Design review: a three-helix-contact question on an SMI1/KNR4 family protein, and a 79-residue minibinder against it

The target is an SMI1/KNR4 family protein from Lachnospiraceae; the sequence shown may be only one domain of it: MNIVKLIQNKPDLITYSPASLDLIRQAEKDLNVLFAKDYVEYVSSFGIAVFDGHELTGICDKKRLDVVCNTREERELNSFVPDDWYVVENAGIDGIVIWQDKTGRIYQSMPNGQKEYIANSLAEYLDKQ
The starting binder is a minibinder of 79 residues: NHMTPVEQFRANRKYVYDRLHEKLAALGYPDDNIKIILLAISDDRLDALQNIGQYPSVEDIVQKLFEEILADPRVAELQ

Predicted complex (target, then binder):
């Protein structure tokens, strides 16, 4: 399913403002990453999204949900994670962090240095939850 | 309980958002303003869910957050 359709149909959805491509490209430059196509579609549509107990990162004025702030923080705490991953969600417990790479693959990291592939896309990740 | 810790944490976070929405709506806050309030309190306030064992229940976390929300003078402007 398309990520925008999946999110927009969620009840009690909380969003920010759609992000401009300029802001998205600036975030990529700030992190030295490329965002996956589905992440770009998501952020350009919603900025961020909160629903079903998820708090997805994106582009907004709330530091906790800002992808640049989150990724920088979690890189320092999880230095074993590849430099081309960015944070899409903090699980909120046990130090578990959810990352994405430029191909759209979703990974989970743990504070003990473990990292594992968990999904092919944001939509698959959210459907598995 | 059959849920993983992550699944339980997410369910608890959803419960907190839902309950706060209900309580603010009961006070007469418009839905769009409730969403603004909830997005603003999601910074450090949900840390309580990481320490849930220090509270008798999730509802006590809801009550604590509700009191902190109402204590913020900026929230009154959104009613």
């Amino acid at each position: 399913m398309n990520i925008v359709k999946l999110i927009q149909n969620k009840p009690d959805l909380i969003t920010y403002s759609p992000a401009s491509l300029d802001l998205i490209r600036q975030a990529e430059k700030d992190l030295n990453v490329l965002f996956a196509k589905d992440y770009v579609e998501y952020v350009s549509s919603f900025g961020i999204a909160v629903f079903d107990g998820h708090e997805l990162t994106g582009i907004c004025d709330k530091k906790r949900l800002d992808v640049v702030c989150n990724t920088r923080e979690e890189r320092e705490l999880n230095s074993f994670v590849p430099d081309d991953w960015y944070v899409v969600e903090n699980a909120g417990i046990d130090g578990i962090v959810i990352w994405q790479d430029k191909t759209g693959r979703i990974y989970q990291s743990m504070p003990n240095g473990q990292k594992e592939y968990i999904a092919n896309s944001l939509a698959e990740y959210l459907d598995k939850q | 309980n059959h849920m993983t810790p992550v699944e339980q944490f997410r369910a608890n976070r959803k419960y907190v958002y839902d309950r706060l929405h209900e309580k603010l709506a009961a006070l007469g806050y418009p839905d769009d303003n409730i969403k603004i309030i909830l997005l603003a309190i999601s910074d450090d306030r949900l840390d309580a869910l990481q320490n849930i064992g220090q509270y008798p229940s999730v509802e006590d976390i809801v009550q604590k957050l509700f009191e902190e929300i109402l204590a913020d003078p900026r929230v009154a402007e959104l009613q």

No laboratory test stands behind what follows: the structures are computed, and so is every effect on binding. Each variant was built on the best design so far, called the reference here, and judged against it.

The starting binder met the target with its first two helices. On helix 1, V6 and F9 lay against the target's A91-G92-I93 loop. R10 reached G53, H54 and Q129, and R13 formed salt bridges with the target's E55 and E89. K14 sat against D52, and Y17 covered I14 and V50. On helix 2, L38 and L39 met I14, with L39 also touching I48 and K62. D43 made a salt bridge with R64, while the side chains of K35 and Q50 hydrogen-bonded to the backbone of L13 and G92. The site is therefore mixed: a greasy patch around I14, a loop with exposed backbone, acidic residues (D12, D52, E55, E89) and a basic pair (K62, R64).

The first variant was S42A. S42, on helix 2 of the binder, made only slight contact with the target's R64. Binding to the target after S42A was predicted to be unchanged, tentatively, and the reference stayed as it was. A42 had no lasting contact with the target. The likely reason is that so little contact was there to lose.

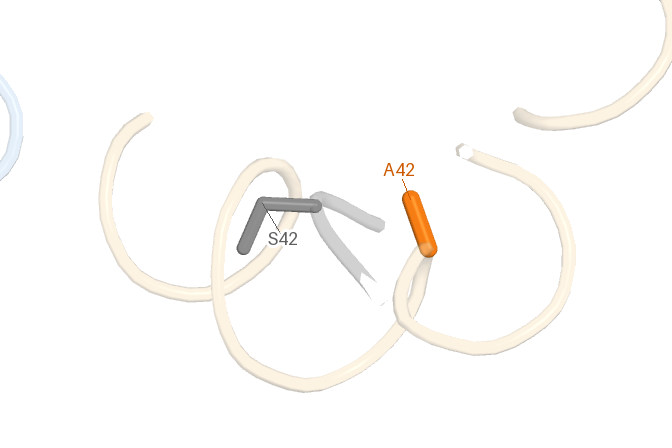
S42A on the binder, old side chain gray and new one orange, with the old binder laid onto the new pose; no target residue (blue elsewhere) is close enough to be drawn. Here and below, any dashes link polar atoms that lie close in one sampled model; some don't hold up in repeat predictions, and the text doesn't count them.

Next came L46H, also on helix 2, where L46 brushed the target's E55. When L46H was introduced into the reference, predicted binding to the target improved, and the variant became the new reference. H46 rested against R64, and nearby R45 formed a salt bridge with E55. A polar aromatic ring probably suits a charged arginine better than a purely greasy side chain does.

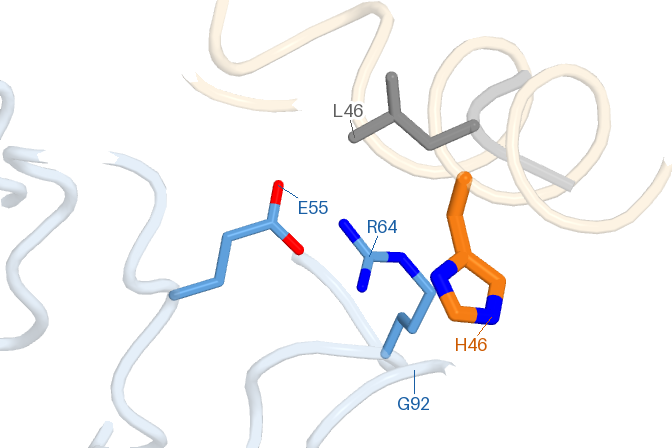
L46H on the binder, beside the target's E55, R64 and G92.

Variant Y17Q + R74K followed. Y17, on helix 1, lay against the target's I14 and V50 and hydrogen-bonded to E55; R74, on helix 4, had no steady contact with the target. Predicted affinity increased relative to the reference, and both edits were carried forward. Q17 only grazed D12, I14 and V50, and K74 still touched nothing lasting. The direct contacts at position 17 had thinned, so they do not explain the gain. Elsewhere, D43 added a salt bridge with K62, which may have helped, but this variant alone cannot divide the credit between its two edits.

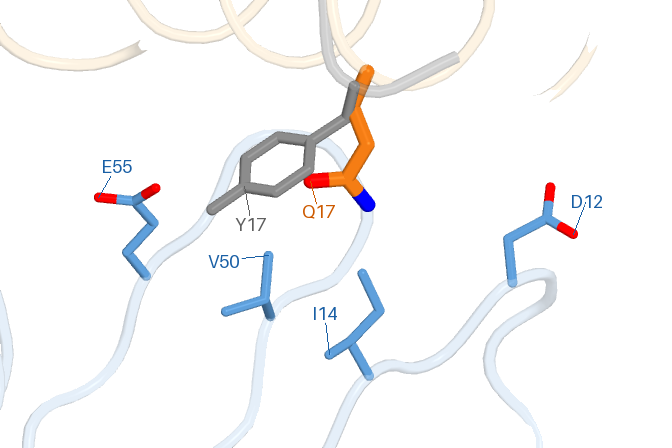
Y17Q on the binder, with the target's D12, I14, V50 and E55.

H46A then tested the new histidine, which lay against the target's R64. H46A was predicted to render the binder much less potent at binding the target than the reference, so H46 was kept. A46 still touched R64, and S42 gained a hydrogen bond to the same residue, but the salt bridge between D43 and K62 was gone. Alanine is small and has no polar ring to offer the arginine, which is a plausible reason for the large loss.

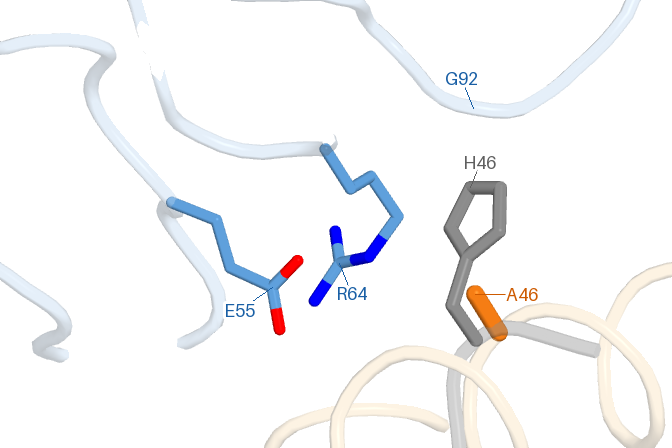
H46A on the binder, with the target's E55, R64 and G92.

D43W changed the helix 2 aspartate that held salt bridges with the target's K62 and R64. Binding to the target after D43W was predicted to be greatly reduced, and the reference did not change. W43 lay against E55 and hydrogen-bonded to it, while R13 lost its salt bridge with E89. The new contacts did not make up for the losses, probably because tryptophan carries no negative charge to set against two basic residues.

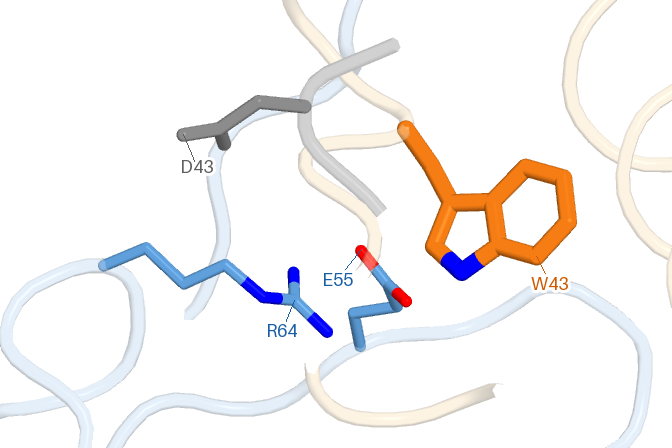
D43W on the binder, with the old binder laid onto the new pose, near the target's E55 and R64.

H46L returned to position 46, where the histidine lay against the target's R64, and put back the starting leucine. When H46L was introduced into the reference, predicted binding to the target declined, and H46 stayed. L46 kept contact with R64, and S42 gained a hydrogen bond to it. As contact was not lost, the type of side chain probably mattered: leucine has no polar group to offer a charged partner.

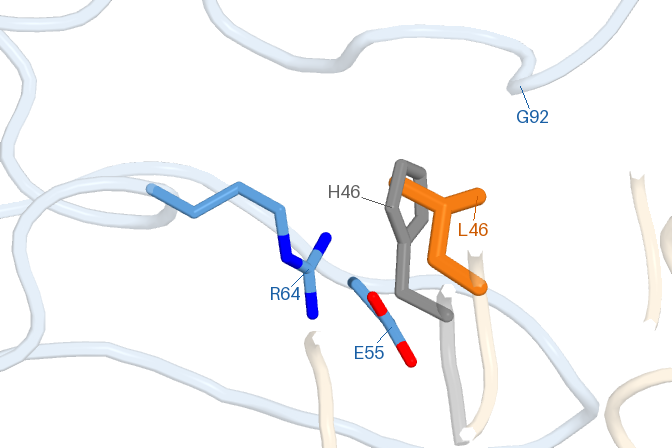
H46L on the binder, with the target's E55, R64 and G92.

P5G altered the start of helix 1, where P5 lightly touched the target's I93 and D94. Variant P5G had a predicted affinity matched to the reference, which was left alone. G5 still made slight contact with I93. Position 5 lay at the margin of the interface, which probably explains why losing the proline side chain made little difference.

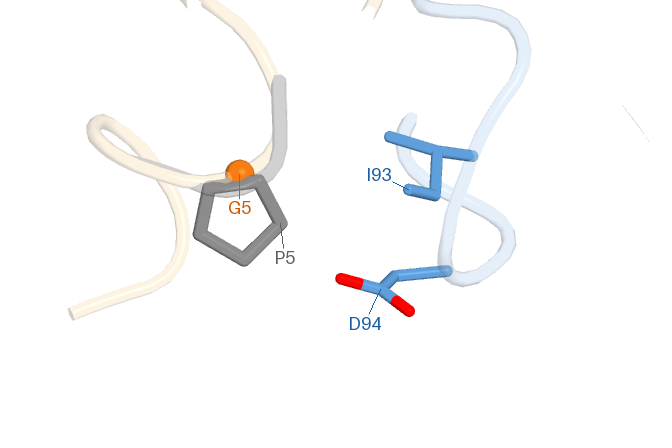
P5G on the binder, near the target's I93 and D94.

R10N replaced an arginine on helix 1 that sat against the target's G53, H54 and Q129 and hydrogen-bonded to Q129. R10N was predicted to render the binder far less potent at binding the target than the reference, and R10 was retained. N10 reached only G53. V6 picked up I96 and F9 picked up A91, without making good the loss. Asparagine is shorter and uncharged, so it probably could not span the same stretch of the target.

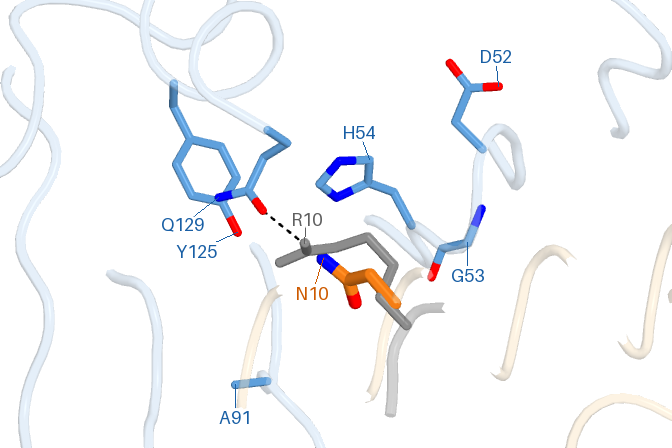
R10N on the binder, with the target's D52, G53, H54, A91, Y125 and Q129.

R13L concerned the next arginine along helix 1. R13 had salt bridges with the target's E55 and E89, a side-chain hydrogen bond to the backbone of G53, and an unfavorable closeness to R64, which has the same charge. Binding to the target after R13L was predicted to be unchanged, tentatively, and R13 remained in the reference. L13 still lay against G53 and E55, and R10 now formed a salt bridge with E89 and a hydrogen bond to Y125. Those new R10 contacts may have offset the lost ones.

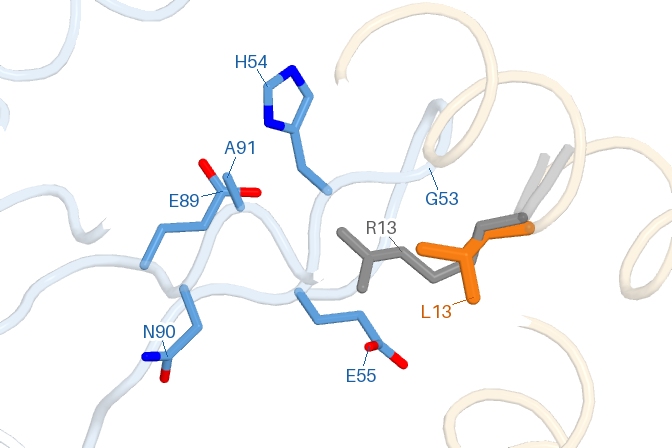
R13L on the binder, with the target's G53, H54, E55, E89, N90 and A91.

Variant F9L + D43P joined two sites. F9 lay against the target's G92 and I93, and D43 held its salt bridges with K62 and R64. When F9L + D43P was introduced into the reference, predicted binding to the target declined, and neither edit was kept. L9 still covered G92 and I93, whereas P43 only grazed R64. Loss of the acidic charge at position 43 may have contributed, but the share owed to F9L cannot be read from this pair.

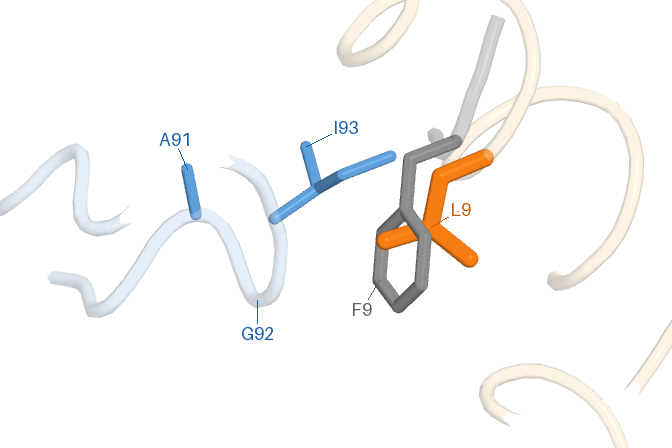
F9L, one of two edits in this variant, with the target's A91, G92 and I93.

Variant Q17M + H46V also changed two positions: Q17, which grazed the target's D12, I14 and V50, and H46, which rested against R64. Predicted affinity decreased strongly relative to the reference, and neither edit went forward. M17 touched only I14, and lightly; V46 had no lasting contact. R13 lost its salt bridges with E55 and E89. Valine's lack of a polar group beside R64 may be part of the reason, though the two edits were not separated.

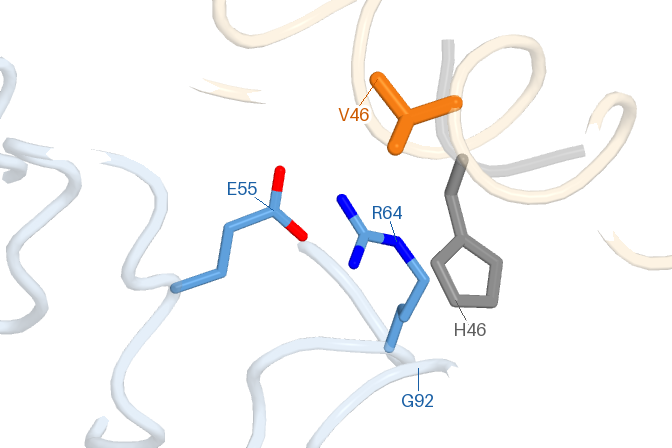
H46V, one of two edits in this variant, with the target's E55, R64 and G92.

Variant K14R + D43Q exchanged one basic residue for another on helix 1, where K14 lay against the target's D52, and changed D43, with its salt bridges to K62 and R64. K14R + D43Q was predicted to render the binder less potent at binding the target than the reference, which stood. R14 gained a salt bridge with D52, and Q43 stayed in contact with R64 but could form no salt bridge, having no charge. That loss may have outweighed the gain at position 14, although the pair leaves the effect of K14R itself open.

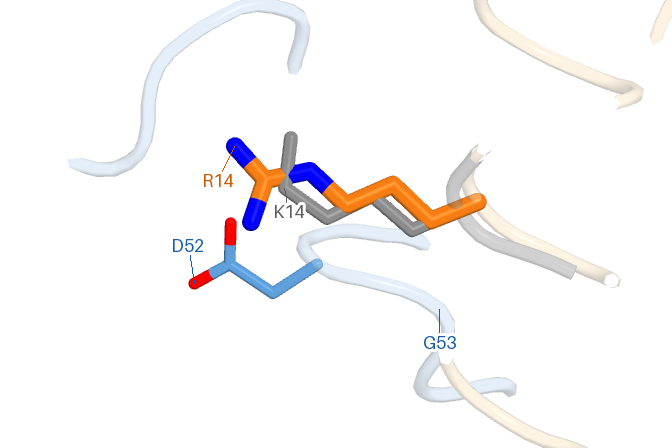
K14R, one of two edits in this variant, with the target's D52 and G53.

R45I removed a helix 2 arginine that formed a salt bridge with the target's E55. Binding to the target after R45I was predicted to be improved, and the variant became the new reference. I45 had no steady contact with the target. R10 gained a salt bridge with E89 and a hydrogen bond to Y125, while S42 gained a hydrogen bond to R64. The contacts do not settle the cause: the same R10 gains had appeared with R13L and with F9L + D43P, neither of which was predicted to improve binding.

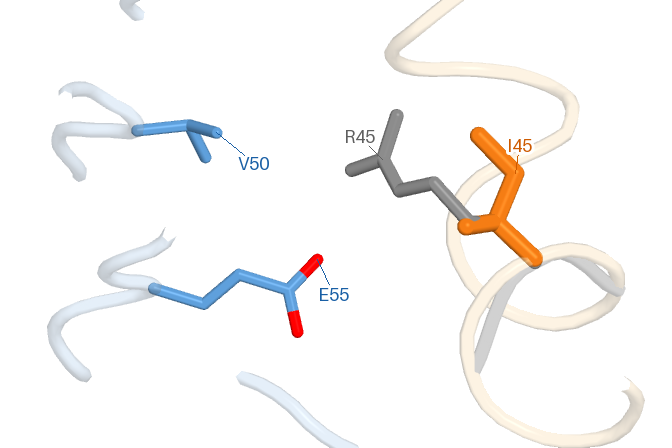
R45I on the binder, with the target's V50 and E55.

L38F enlarged a helix 2 side chain that lay against the target's I14. When L38F was introduced into the reference, predicted binding to the target declined, and L38 was kept. F38 still met I14, but K35 lost contact with D12 and L39 lost contact with K62. The bulkier ring may have disturbed its neighbors while adding no new partner of its own.

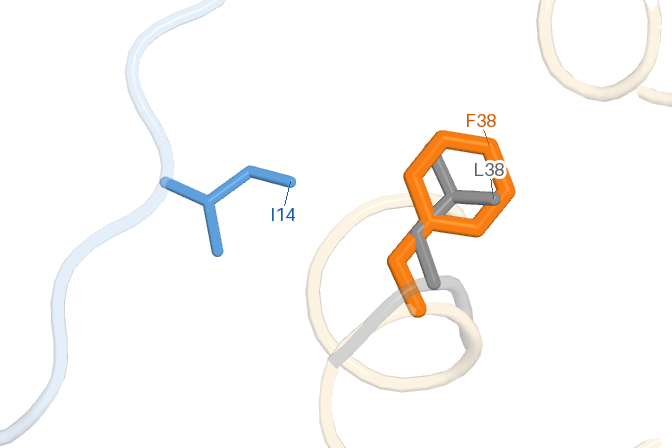
L38F on the binder, with the target's I14.

L39Y changed the neighboring leucine, which covered the target's I14 and touched K62. Variant L39Y had a predicted affinity matched to the reference, which stayed in place. Y39 reached I14, Y16, I48 and K62 and hydrogen-bonded to D61. In exchange, the hydrogen bond from S42 to R64 and the salt bridge from D43 to K62 were lost. Those gains and losses may roughly have cancelled.

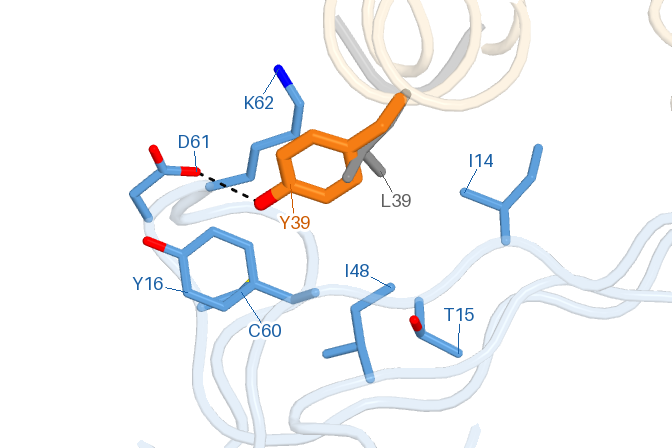
L39Y on the binder, with the target's I14, T15, Y16, I48, C60, D61 and K62.

K74R reversed the earlier helix 4 edit, at a residue with no steady contact with the target. K74R was predicted to leave the binder equally potent at binding the target, and K74 was kept. R74 also stayed clear of the target, and both side chains are basic, so little change is unsurprising. This also suggests that the earlier gain from Y17Q + R74K came mostly from Y17Q, though the test was made after R45I had been added.

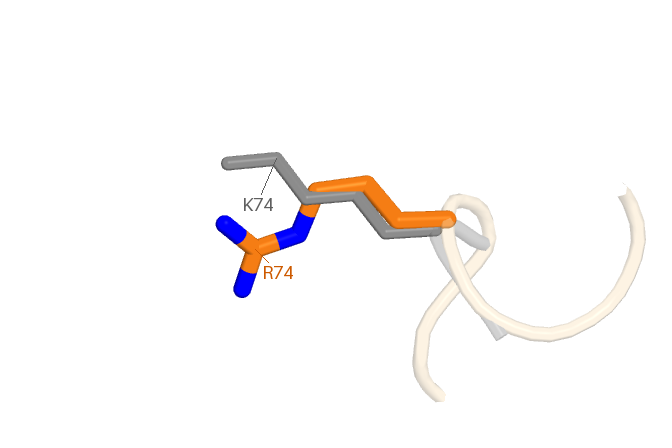
K74R on the binder; no target residue is close enough to be drawn.

The overall best design was the reference formed by R45I, carrying Y17Q, R45I, L46H and R74K. Its predicted binding was far better than that of the starting binder. R10 now reached G53, H54, E89, Y125 and Q129; R13 held E55; D43 paired with K62 and R64; and H46 lay against R64.

The best design reads: NHMTPVEQFRANRKYVQDRLHEKLAALGYPDDNIKIILLAISDDIHDALQNIGQYPSVEDIVQKLFEEILADPKVAELQ

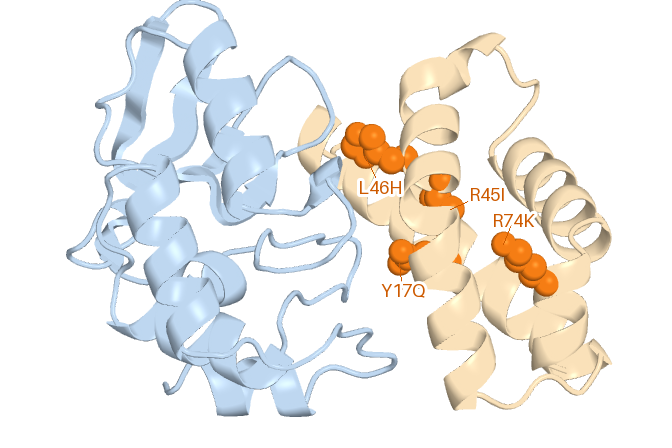
The whole final complex, target pale blue and binder pale orange, with the side chains that differ from the start shown as orange spheres.

For this target, the predictions favor a binder that answers each part of the site in kind. Position 10 wants a long, basic side chain that can reach the acidic and polar residues around G53; asparagine was too little. Position 43 is best left acidic, facing K62 and R64. Tryptophan there was costly by itself, and proline and glutamine appeared only in weaker pairs. Position 46 favors histidine against R64: leucine and alanine were each worse alone, and valine was worse in a pair.

Around I14, leucine is preferred to phenylalanine at position 38, while position 39 accepts leucine or tyrosine. Glutamine at 17 and isoleucine at 45 are favored over the original tyrosine and arginine, even though both gave up direct contacts, so a longer list of contacts is not a reliable guide here. Position 13 tolerated leucine, and positions 5 and 74 tolerated their edits, which leaves them room for other needs. S42A was neutral too, but it was tried before S42 had its hydrogen bond to R64, so that freedom may not carry over. F9 and K14 remain open, since each was changed only alongside D43. K35 and Q50, which hold the backbone of L13 and G92, were never edited and are sensible to keep. Above all, avoid removing the charge at 10 or 43, or giving up the histidine at 46, for the sake of a new contact elsewhere.